Nanobody designs against a Mycoplasmoides thioredoxin family protein

Target, a thioredoxin family protein from Mycoplasmoides (possibly one domain of it): MSGFKLIKLSELEKILDDTSQPLDKPLVVLFKWEKCGVCTVNVPIIEKLLSSPEVIGTTYNYWIDVDKEDIWEEDQNNPRWQITVAPTYHVYDKNRKLVFEHRAFLSLEILKDVIQKQI

Starting nanobody (VHH), numbered sequentially along the chain: QVQLQESGGGLVQAGGSLKLSCTASGLISSIKTMGWFRQIARKKREFVASIDTRYGLTNYLDSVKGRFIISRDDAKNTLYLQMNSLKPEDTAVYYCAASTIITTSTRARRYDYWGQGTQVTVSS

Predicted starting complex, target first:
Amino acid sequence: MSGFKLIKLSELEKILDDTSQPLDKPLVVLFKWEKCGVCTVNVPIIEKLLSSPEVIGTTYNYWIDVDKEDIWEEDQNNPRWQITVAPTYHVYDKNRKLVFEHRAFLSLEILKDVIQKQI
Amino acid sequence: QVQLQESGGGLVQAGGSLKLSCTASGLISSIKTMGWFRQIARKKREFVASIDTRYGLTNYLDSVKGRFIISRDDAKNTLYLQMNSLKPEDTAVYYCAASTIITTSTRARRYDYWGQGTQVTVSS
């Protein structure tokens, strides 16, 4: 399936902090809680893009539950992952470098272009 | 490396307008987002506005929405901040900043390059 897979923050950190070799695909990460209002509209649109013939299978697609991971809000708990708006989208290139960060509603056309430039 | 130089600061009456400029030089192709931060003495830098160089995505501090307009002139590698309906609480040193990623984040640590700042003083 081409939708976002829920993973733990520790698993995401392990993926990003492994410098042994490049990823074979870019990484798309969605930060949200369940049932956020903007997410209920935006995420289905993005998942349709991720399942499209042009994009399917070209990225790893994960989501992080910001409430369960306690990374919601700018504060003191984890300065690496201060997520203040849901949805928040990250795209990492094959070298695990953050190349795109977008807060709130994300355009399908913008994400498609970002992904295509990374694959 | 990237160098940023702000201009256009000064003294203005409350309700007035001021336009800040920031010219970028050096490795300009590495710049993916530009933004403005401001700092009142001894407080941390506060995000004001940003714009990315590819998609034109903008983000604004809530208290300046509708009053401030960020824009870029790609040909001149110059970032602008049009500040309208200025209030005394807008008084600060304004910093131009640039990031090597496309981001709508308000976090200063997402920005790799910084100007030296320009003072804006809004009198009542």
């Amino acid at each position: 399936m081409s939708g976002f897979k829920l993973i733990k923050l520790s698993e995401l950190e392990k993926i990003l902090d492994d410098t042994s070799q490049p990823l074979d695909k870019p990484l798309v990460v969605l930060f949200k809680w369940e049932k956020c209002g903007v997410c209920t509209v935006n995420v289905p649109i993005i998942e349709k893009l991720l399942s499209s013939p042009e994009v399917i299978g070209t990225t790893y697609n994960y989501w992080i539950d910001v409430d369960k991971e306690d990374i919601w809000e700018e504060d003191q708990n984890n300065p690496r992952w201060q997520i203040t708006v849901a949805p928040t989208y990250h795209v990492y290139d094959k070298n695990r470098k953050l190349v795109f960060e977008h807060r709130a509603f994300l355009s399908l056309e913008i994400l498609k272009d970002v992904i295509q430039k990374q694959i | 490396q990237v160098q940023l130089q702000e201009s256009g600061g000064g003294l203005v009456q409350a309700g007035g307008s001021l336009k800040l400029s920031c010219t970028a030089s050096g490795l300009i192709s590495s710049i993916k987002t530009m933004g403005w931060f401001r700092q009142i003495a001894r407080k941390k830098r506060e995000f004001v506005a940003s714009i990315d160089t590819r998609y034109g995505l903008t983000n604004y501090l809530d208290s300046v929405k509708g009053r401030f307009i960020i824009s870029r002139d790609d040909a001149k590698n110059t970032l602008y901040l049009q500040m309208n309906s200025l209030k005394p609480e807008d008084t600060a040193v304004y910093y131009c900043a640039a990031s090597t990623i496309i981001t709508t984040s308000t976090r200063a640590r997402r920005y790799d390059y910084w100007g030296q700042g320009t003072q804006v003083t809004v009198s009542s």

All structures were computed, and each reported effect rests on a prediction for the modelled interface rather than on a measurement.

1. The first design carried Arg107→Leu in the binder's CDR3, where the arginine had hydrogen-bonded to the backbone of target loop residue Pro79. Relative to the starting nanobody, it was predicted to bind better, and it became the incumbent. Leucine lay against target Glu73, while binder Arg109 gained a hydrogen bond to the target's Arg80 backbone and binder Arg110 settled against target Glu101. The benefit may have come partly through these neighbours.

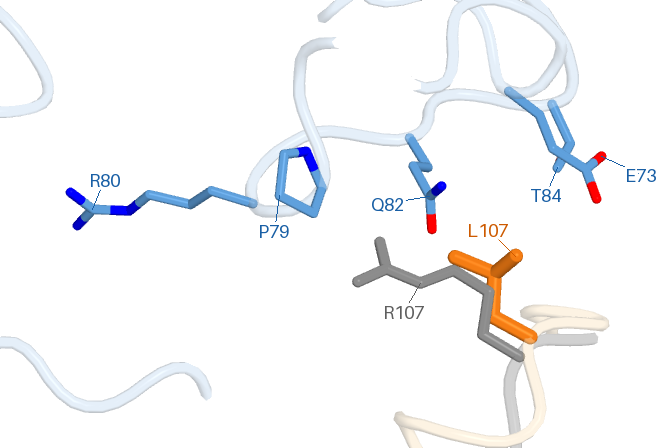
Arg107→Leu near target Glu73, Pro79, Arg80 and Gln82, with the old side chain in gray, the new one in orange and target residues in blue. These views use one predicted model apiece and draw its polar contacts as dashes; only those that persist from model to model count as bonds in the text.

2. Thr104→Ser, Leu107→Met and Arg109→Lys were made together in CDR3. Thr104 had hydrogen-bonded to the backbone of target strand residues Glu101 and Arg103, Leu107 had touched Glu73, and Arg109 had bonded to the Pro79 and Arg80 backbone. Binding was expected to be weaker than the incumbent's. Serine kept the strand bonds, and methionine and lysine both met target Gln82. The bond to Arg80 disappeared, as did binder Arg110's packing against target Glu101, but no single replacement could be blamed.

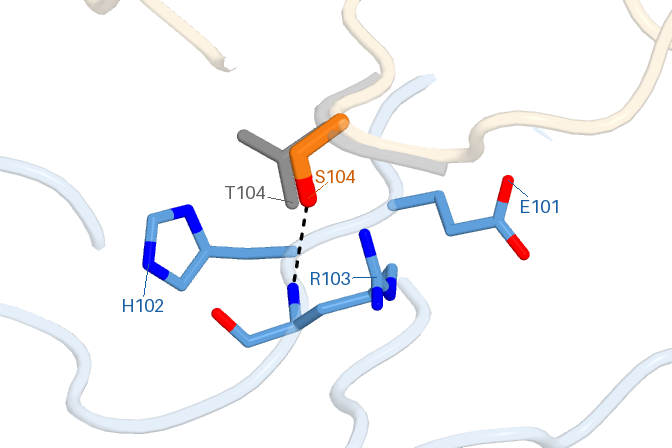
Thr104→Ser with target Glu101, His102 and Arg103.

3. Arg109→Ile replaced the CDR3 side chain that bonded to the backbone of target Pro79 and Arg80. The predicted result was a large loss relative to the incumbent. The variant could not be placed reliably on the target, so its contacts were unknown. An isoleucine side chain cannot donate hydrogen bonds, which plausibly cost the binder its hold on this loop.

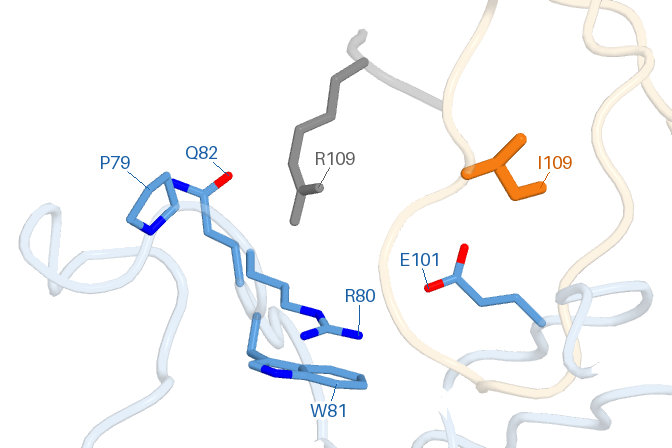
Arg109→Ile laid onto the earlier design's pose, with target Pro79, Arg80, Trp81 and Gln82.

4. Tyr55→His altered CDR2, where the tyrosine had rested on target helix residues Ile110, Asp113 and Val114 and hydrogen-bonded to Asp113. Predicted binding deteriorated sharply, and no dependable binding arrangement emerged. The smaller, more polar histidine probably covered this partly hydrophobic surface less well.

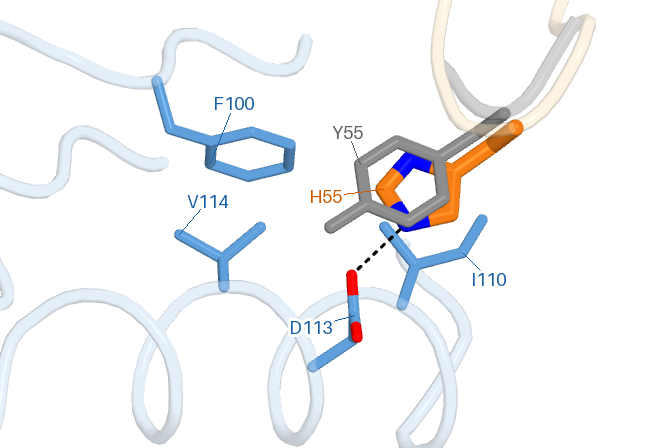
Tyr55→His with target Phe100, Ile110, Asp113 and Val114.

5. This design combined Arg54→Glu in CDR2 with Ile101→Val and Tyr111→Phe in CDR3. Arg54 had lain against the like-charged target Lys117, Ile101 had touched target Leu98 and Val99, and Tyr111 had made no lasting contact. Together the replacements improved the predicted affinity, and all were carried into the new incumbent. Glu54 formed a salt bridge with Lys117, despite sitting near the acidic target Asp113. Val101 added contact with target Phe100, and Phe111 stayed out of the interface. Relief of charge repulsion was a plausible contributor, though this design alone could not apportion credit.

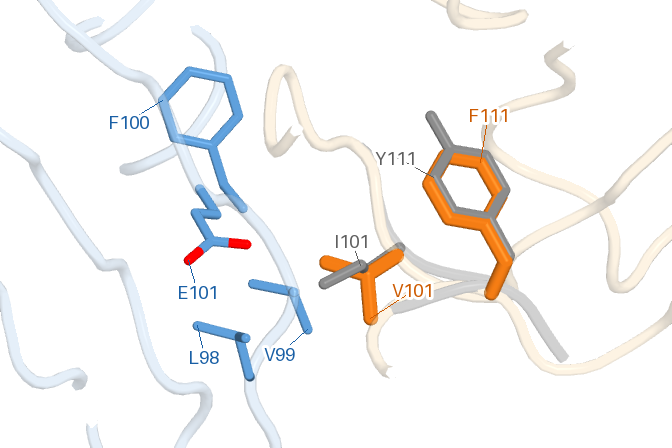
Ile101→Val and Tyr111→Phe, with target Leu98, Val99, Phe100 and Glu101.

6. Glu54→Arg, Val101→Asp and Thr104→Gly changed the residues that had, respectively, paired with target Lys117, touched target Leu98 through Phe100, and bonded to the target strand. The modelled interaction was severely undermined. Arg54 paired with target Asp113 but again sat beside Lys117. Asp101 traded hydrophobic contact for a salt bridge with target Lys97, and Gly104 only grazed target Glu101. Binder Ile102 lost its backbone bonds, and binder Thr103 bonded to target Val99 instead of Glu101. The strand pairing had apparently slipped, and the new salt bridges did not compensate.

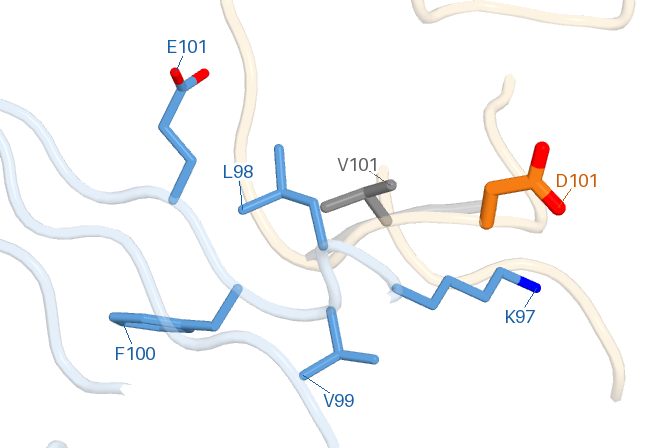
Val101→Asp with target Lys97, Leu98, Val99, Phe100 and Glu101.

7. Tyr55→His was combined with Leu107→Ser and Arg109→Leu. Tyr55 had covered the target helix, Leu107 had touched target Glu73, and Arg109 had bonded to the Pro79 and Arg80 backbone while lying against Arg80 and Gln82. This design was predicted to bind far worse than the incumbent. Histidine kept target Ile110 and the Asp113 hydrogen bond but lost Val114. Leu109 touched only target Gln82, although Ser107 bonded to Gln82 and binder Arg110 to the target's Trp81 backbone. The losses at helix and loop could both have mattered.

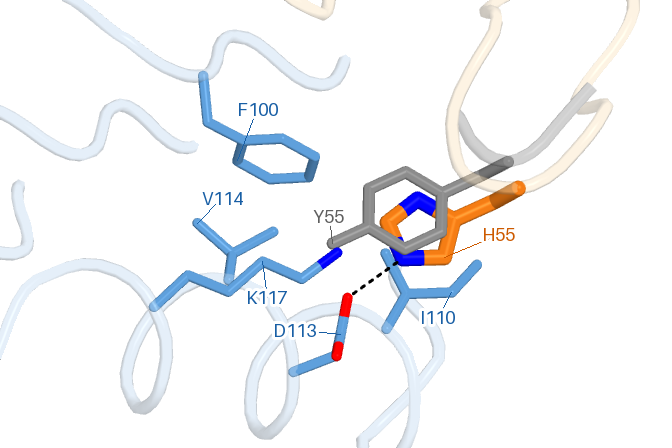
Tyr55→His with target Phe100, Ile110, Asp113, Val114 and Lys117.

8. Glu54→Arg was made alone, replacing the binder's salt-bridge partner for target Lys117. Binding was expected to be weaker than the incumbent's. Arginine once more lay against the lysine, putting like charges together. With the position isolated, the result supported glutamate as a contributor to design 5, presumably through charge complementarity.

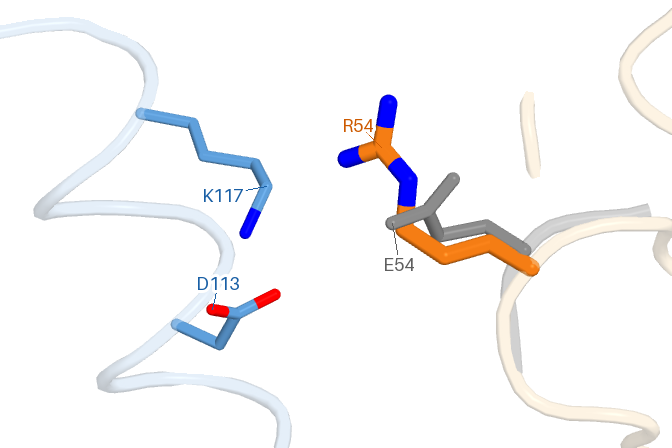
Glu54→Arg with target Asp113 and Lys117.

9. Val101→Met lengthened the CDR3 side chain that touched target Leu98, Val99 and Phe100. The computed result was a loss of binding relative to the incumbent. Methionine kept Leu98 and Val99 but met target Glu101 in place of Phe100, and binder Arg109 lost its bond to target Pro79. A long, flexible chain seemed to fit here less well than compact, branched valine.

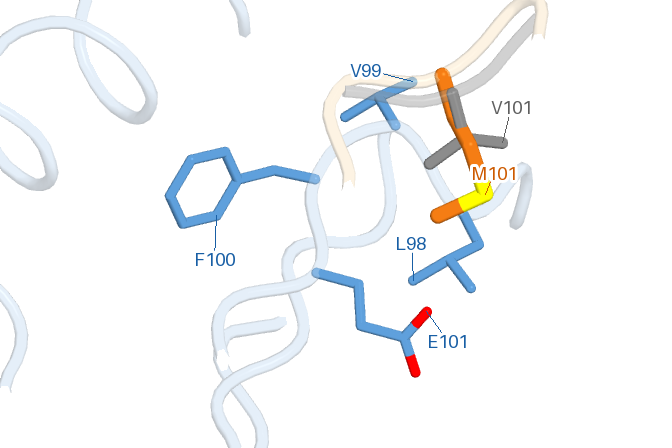
Val101→Met with target Leu98, Val99, Phe100 and Glu101.

10. Asn59→Thr changed a CDR2 residue that had only brushed target Arg103. Predicted binding improved, and this design became the incumbent. Threonine made no persistent contact with the target, so the contacts did not explain the gain.

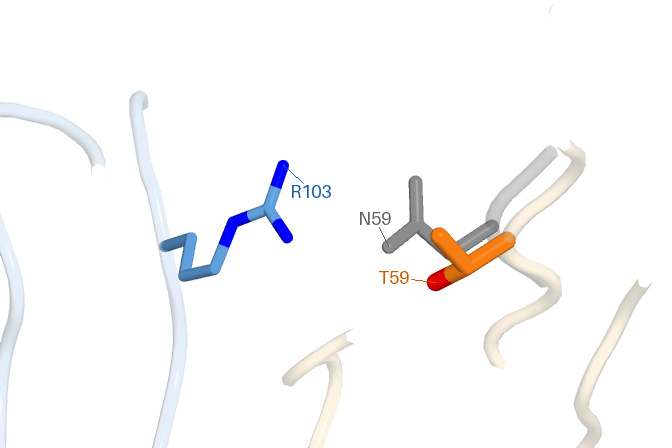
Asn59→Thr with target Arg103.

11. Tyr55→Phe removed the hydroxyl from the binder ring that rested on the target helix and bonded to Asp113. The predicted affinity was compromised. Phenylalanine kept the contacts with target Ile110, Asp113 and Val114 but could not form the hydrogen bond, suggesting that the hydroxyl added something beyond the ring's packing.

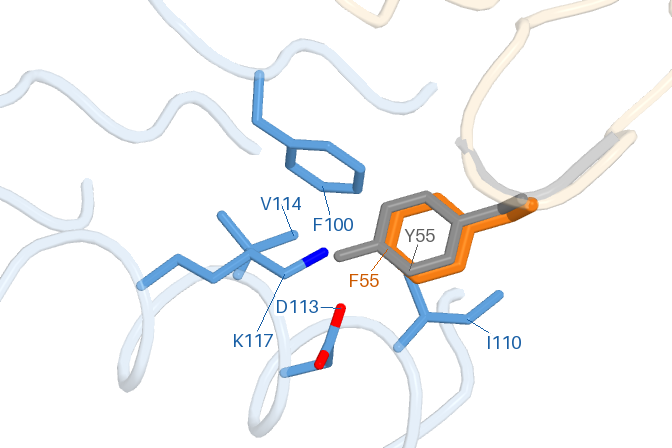
Tyr55→Phe with target Phe100, Ile110, Asp113, Val114 and Lys117.

12. Ser105→Ile enlarged a CDR3 residue that had made only glancing contact with target Glu101 and Arg103. The modelled interaction was badly undermined. Isoleucine pressed against both residues, while binder Ile102 lost its backbone bond to target Val99. Hydrophobic bulk beside these charged side chains probably disturbed the strand pairing, outweighing the added contact.

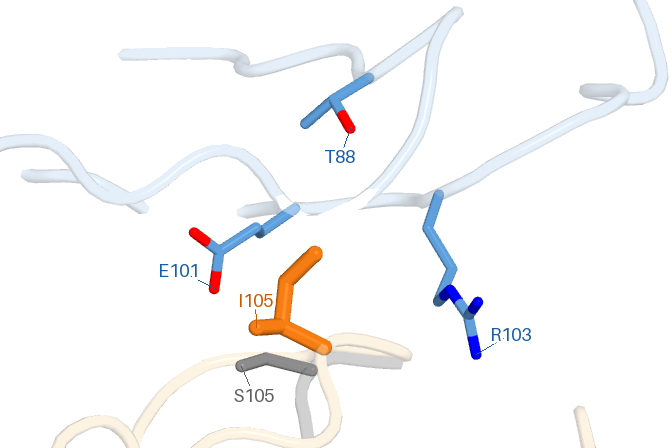
Ser105→Ile with target Thr88, Glu101 and Arg103.

13. Tyr55→Phe and Leu57→Asn in CDR2 were combined with Ile102→Val in CDR3. Tyr55 had held the target helix, and Leu57 had touched its Ile110. Binder Ile102 had paired with the backbone of target Val99 and Glu101 and lain against Phe100. The design was predicted to bind far worse than the incumbent, and its position on the target was uncertain. Weakening the helix and strand contacts at once may have been responsible, but the effects could not be separated.

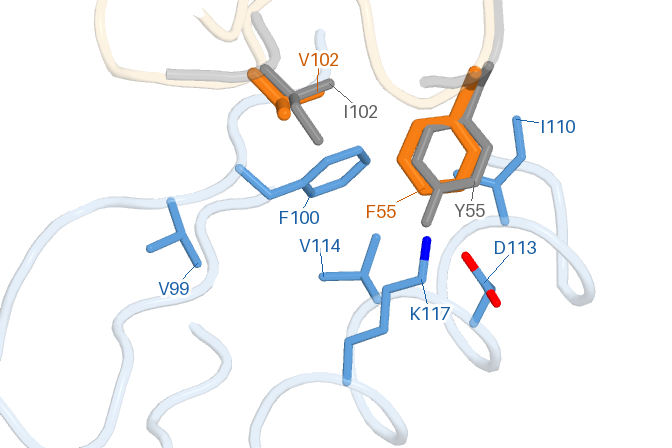
Tyr55→Phe and Ile102→Val with target Val99, Phe100, Ile110, Asp113 and Val114.

14. Leu57→Thr shortened the CDR2 side chain that lay against target Ile110. Binding was expected to be weaker than the incumbent's. Threonine only skimmed target His102 and Ile110, and was probably too short and polar to replace leucine's hydrophobic contact.

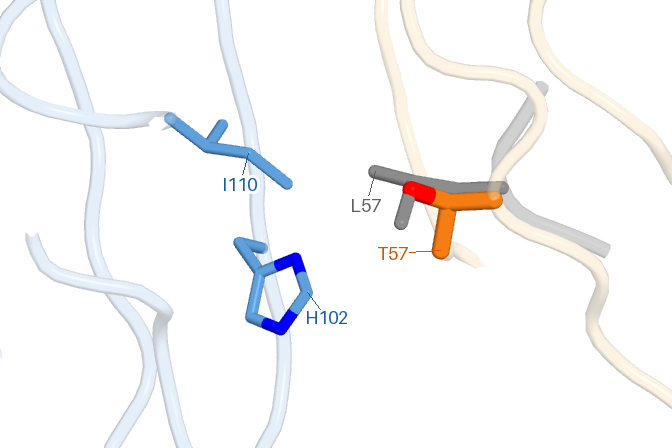
Leu57→Thr with target His102 and Ile110.

15. Val101→Ala trimmed the binder side chain that touched target Leu98, Val99 and Phe100. The predicted result was a loss relative to the incumbent. Alanine reached only Val99, and a new hydrogen bond from binder Thr100 to target Lys97 did not make up the difference. Taken with methionine, this suggested that the site suited a hydrophobic residue of intermediate size.

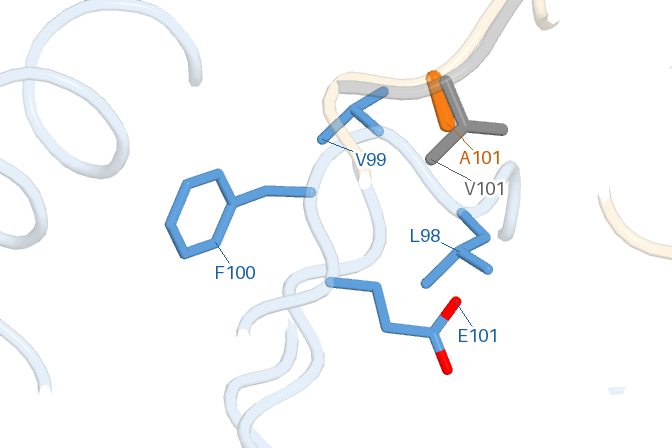
Val101→Ala with target Leu98, Val99, Phe100 and Glu101.

16. Arg110→Gly removed the CDR3 side chain that lay against target Glu101 and formed a salt bridge with it. Predicted binding deteriorated. Glycine made no lasting contact, and binder Arg109 lost a hydrogen bond to target Gln82. The missing charge pair was the likeliest cause, perhaps along with a more flexible loop.

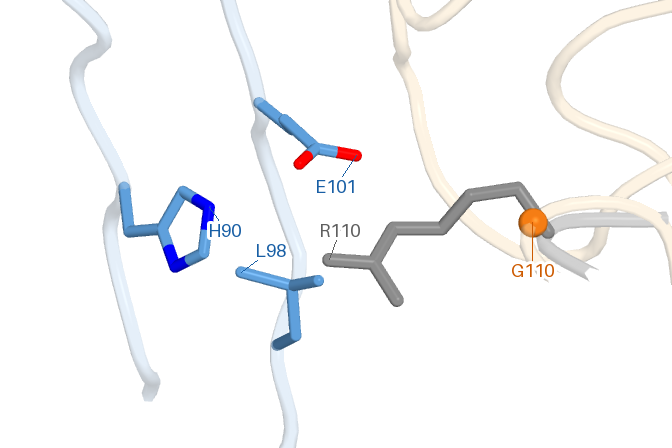
Arg110→Gly with target His90, Leu98 and Glu101.

17. Tyr55→His was made alone on the current incumbent, whose tyrosine touched target Ile110, Asp113 and Val114 and bonded to Asp113. The predicted affinity was severely compromised. Histidine retained the hydrogen bond and the Ile110 contact but no longer lay against Asp113 or Val114. Since phenylalanine had produced a milder loss, coverage of the helix appeared to matter more than the hydrogen bond.

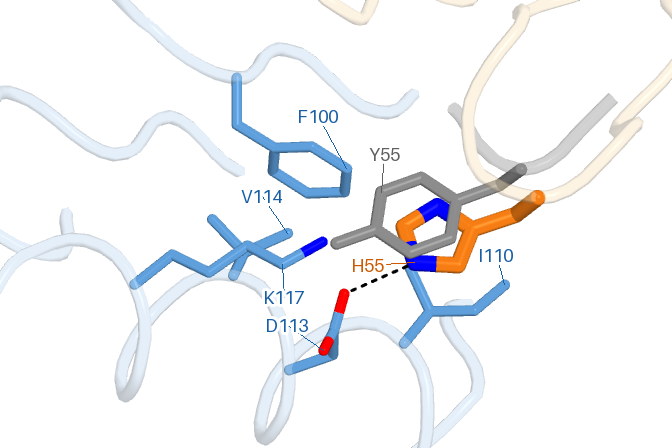
Tyr55→His with target Phe100, Ile110, Asp113, Val114 and Lys117.

18. Thr104→Arg replaced a CDR3 residue that bonded to the backbone of target Glu101 and Arg103 and touched His102. The modelled interaction was greatly undermined, and no trustworthy complex was obtained. A long, positive side chain may have crowded the paired strands or been repelled by target Arg103.

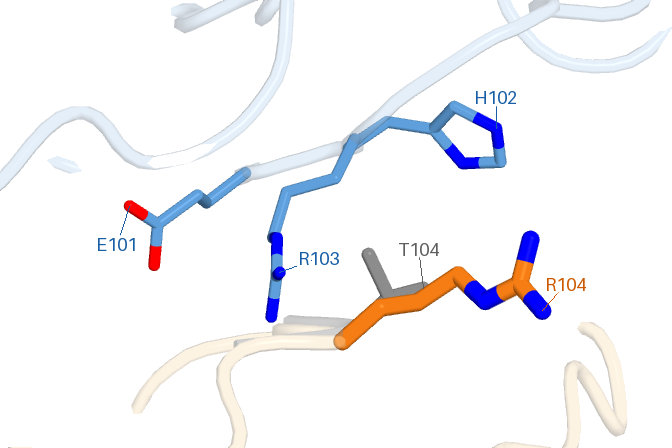
Thr104→Arg with target Glu101, His102 and Arg103.

The best design overall was design 10, which carried Arg54→Glu, Asn59→Thr, Ile101→Val, Arg107→Leu and Tyr111→Phe. It was predicted to bind far better than the starting nanobody, and its interface was modelled with confidence.

Final sequence: QVQLQESGGGLVQAGGSLKLSCTASGLISSIKTMGWFRQIARKKREFVASIDTEYGLTTYLDSVKGRFIISRDDAKNTLYLQMNSLKPEDTAVYYCAASTVITTSTLARRFDYWGQGTQVTVSS

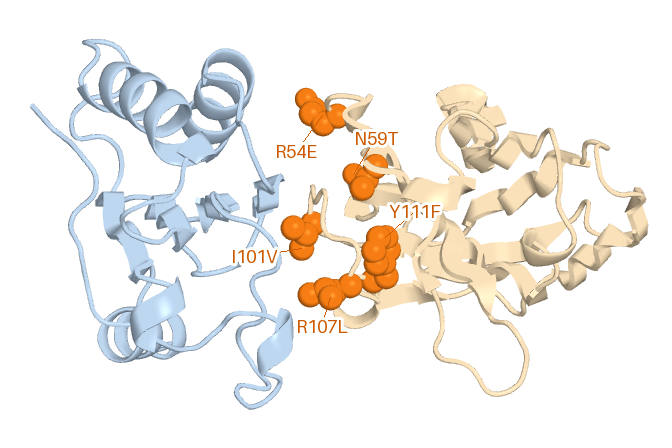
The whole final complex, with the target in pale blue, the binder in pale orange and the side chains that differ from the start as orange spheres.

Along the target strand from Val99 to Arg103, the predictions favored backbone pairing with binder Ile102 and Thr104. Compact, hydrophobic valine suited binder position 101, and target Glu101 was met by a hydrogen bond from binder Thr103 and a salt bridge from binder Arg110. The changes to avoid here were alanine or methionine at binder position 101, bulky residues at 104 or 105, and loss of the Arg110 side chain.

On the target helix, the predictions favored tyrosine at binder position 55, which both covered Ile110 and Val114 and bonded to Asp113; histidine and phenylalanine each did only part of that job. Leucine was preferred to threonine at 57, and an acidic residue to a basic one at 54, opposite target Lys117.

At the target loop from Pro79 to Gln82, the predictions favored keeping binder Arg109 as a hydrogen-bond donor and avoiding a hydrophobic replacement. Leucine was preferred to arginine at binder position 107 and, in the final model, lay against target Gln82. Threonine was also favored at binder position 59, for reasons the contacts did not reveal.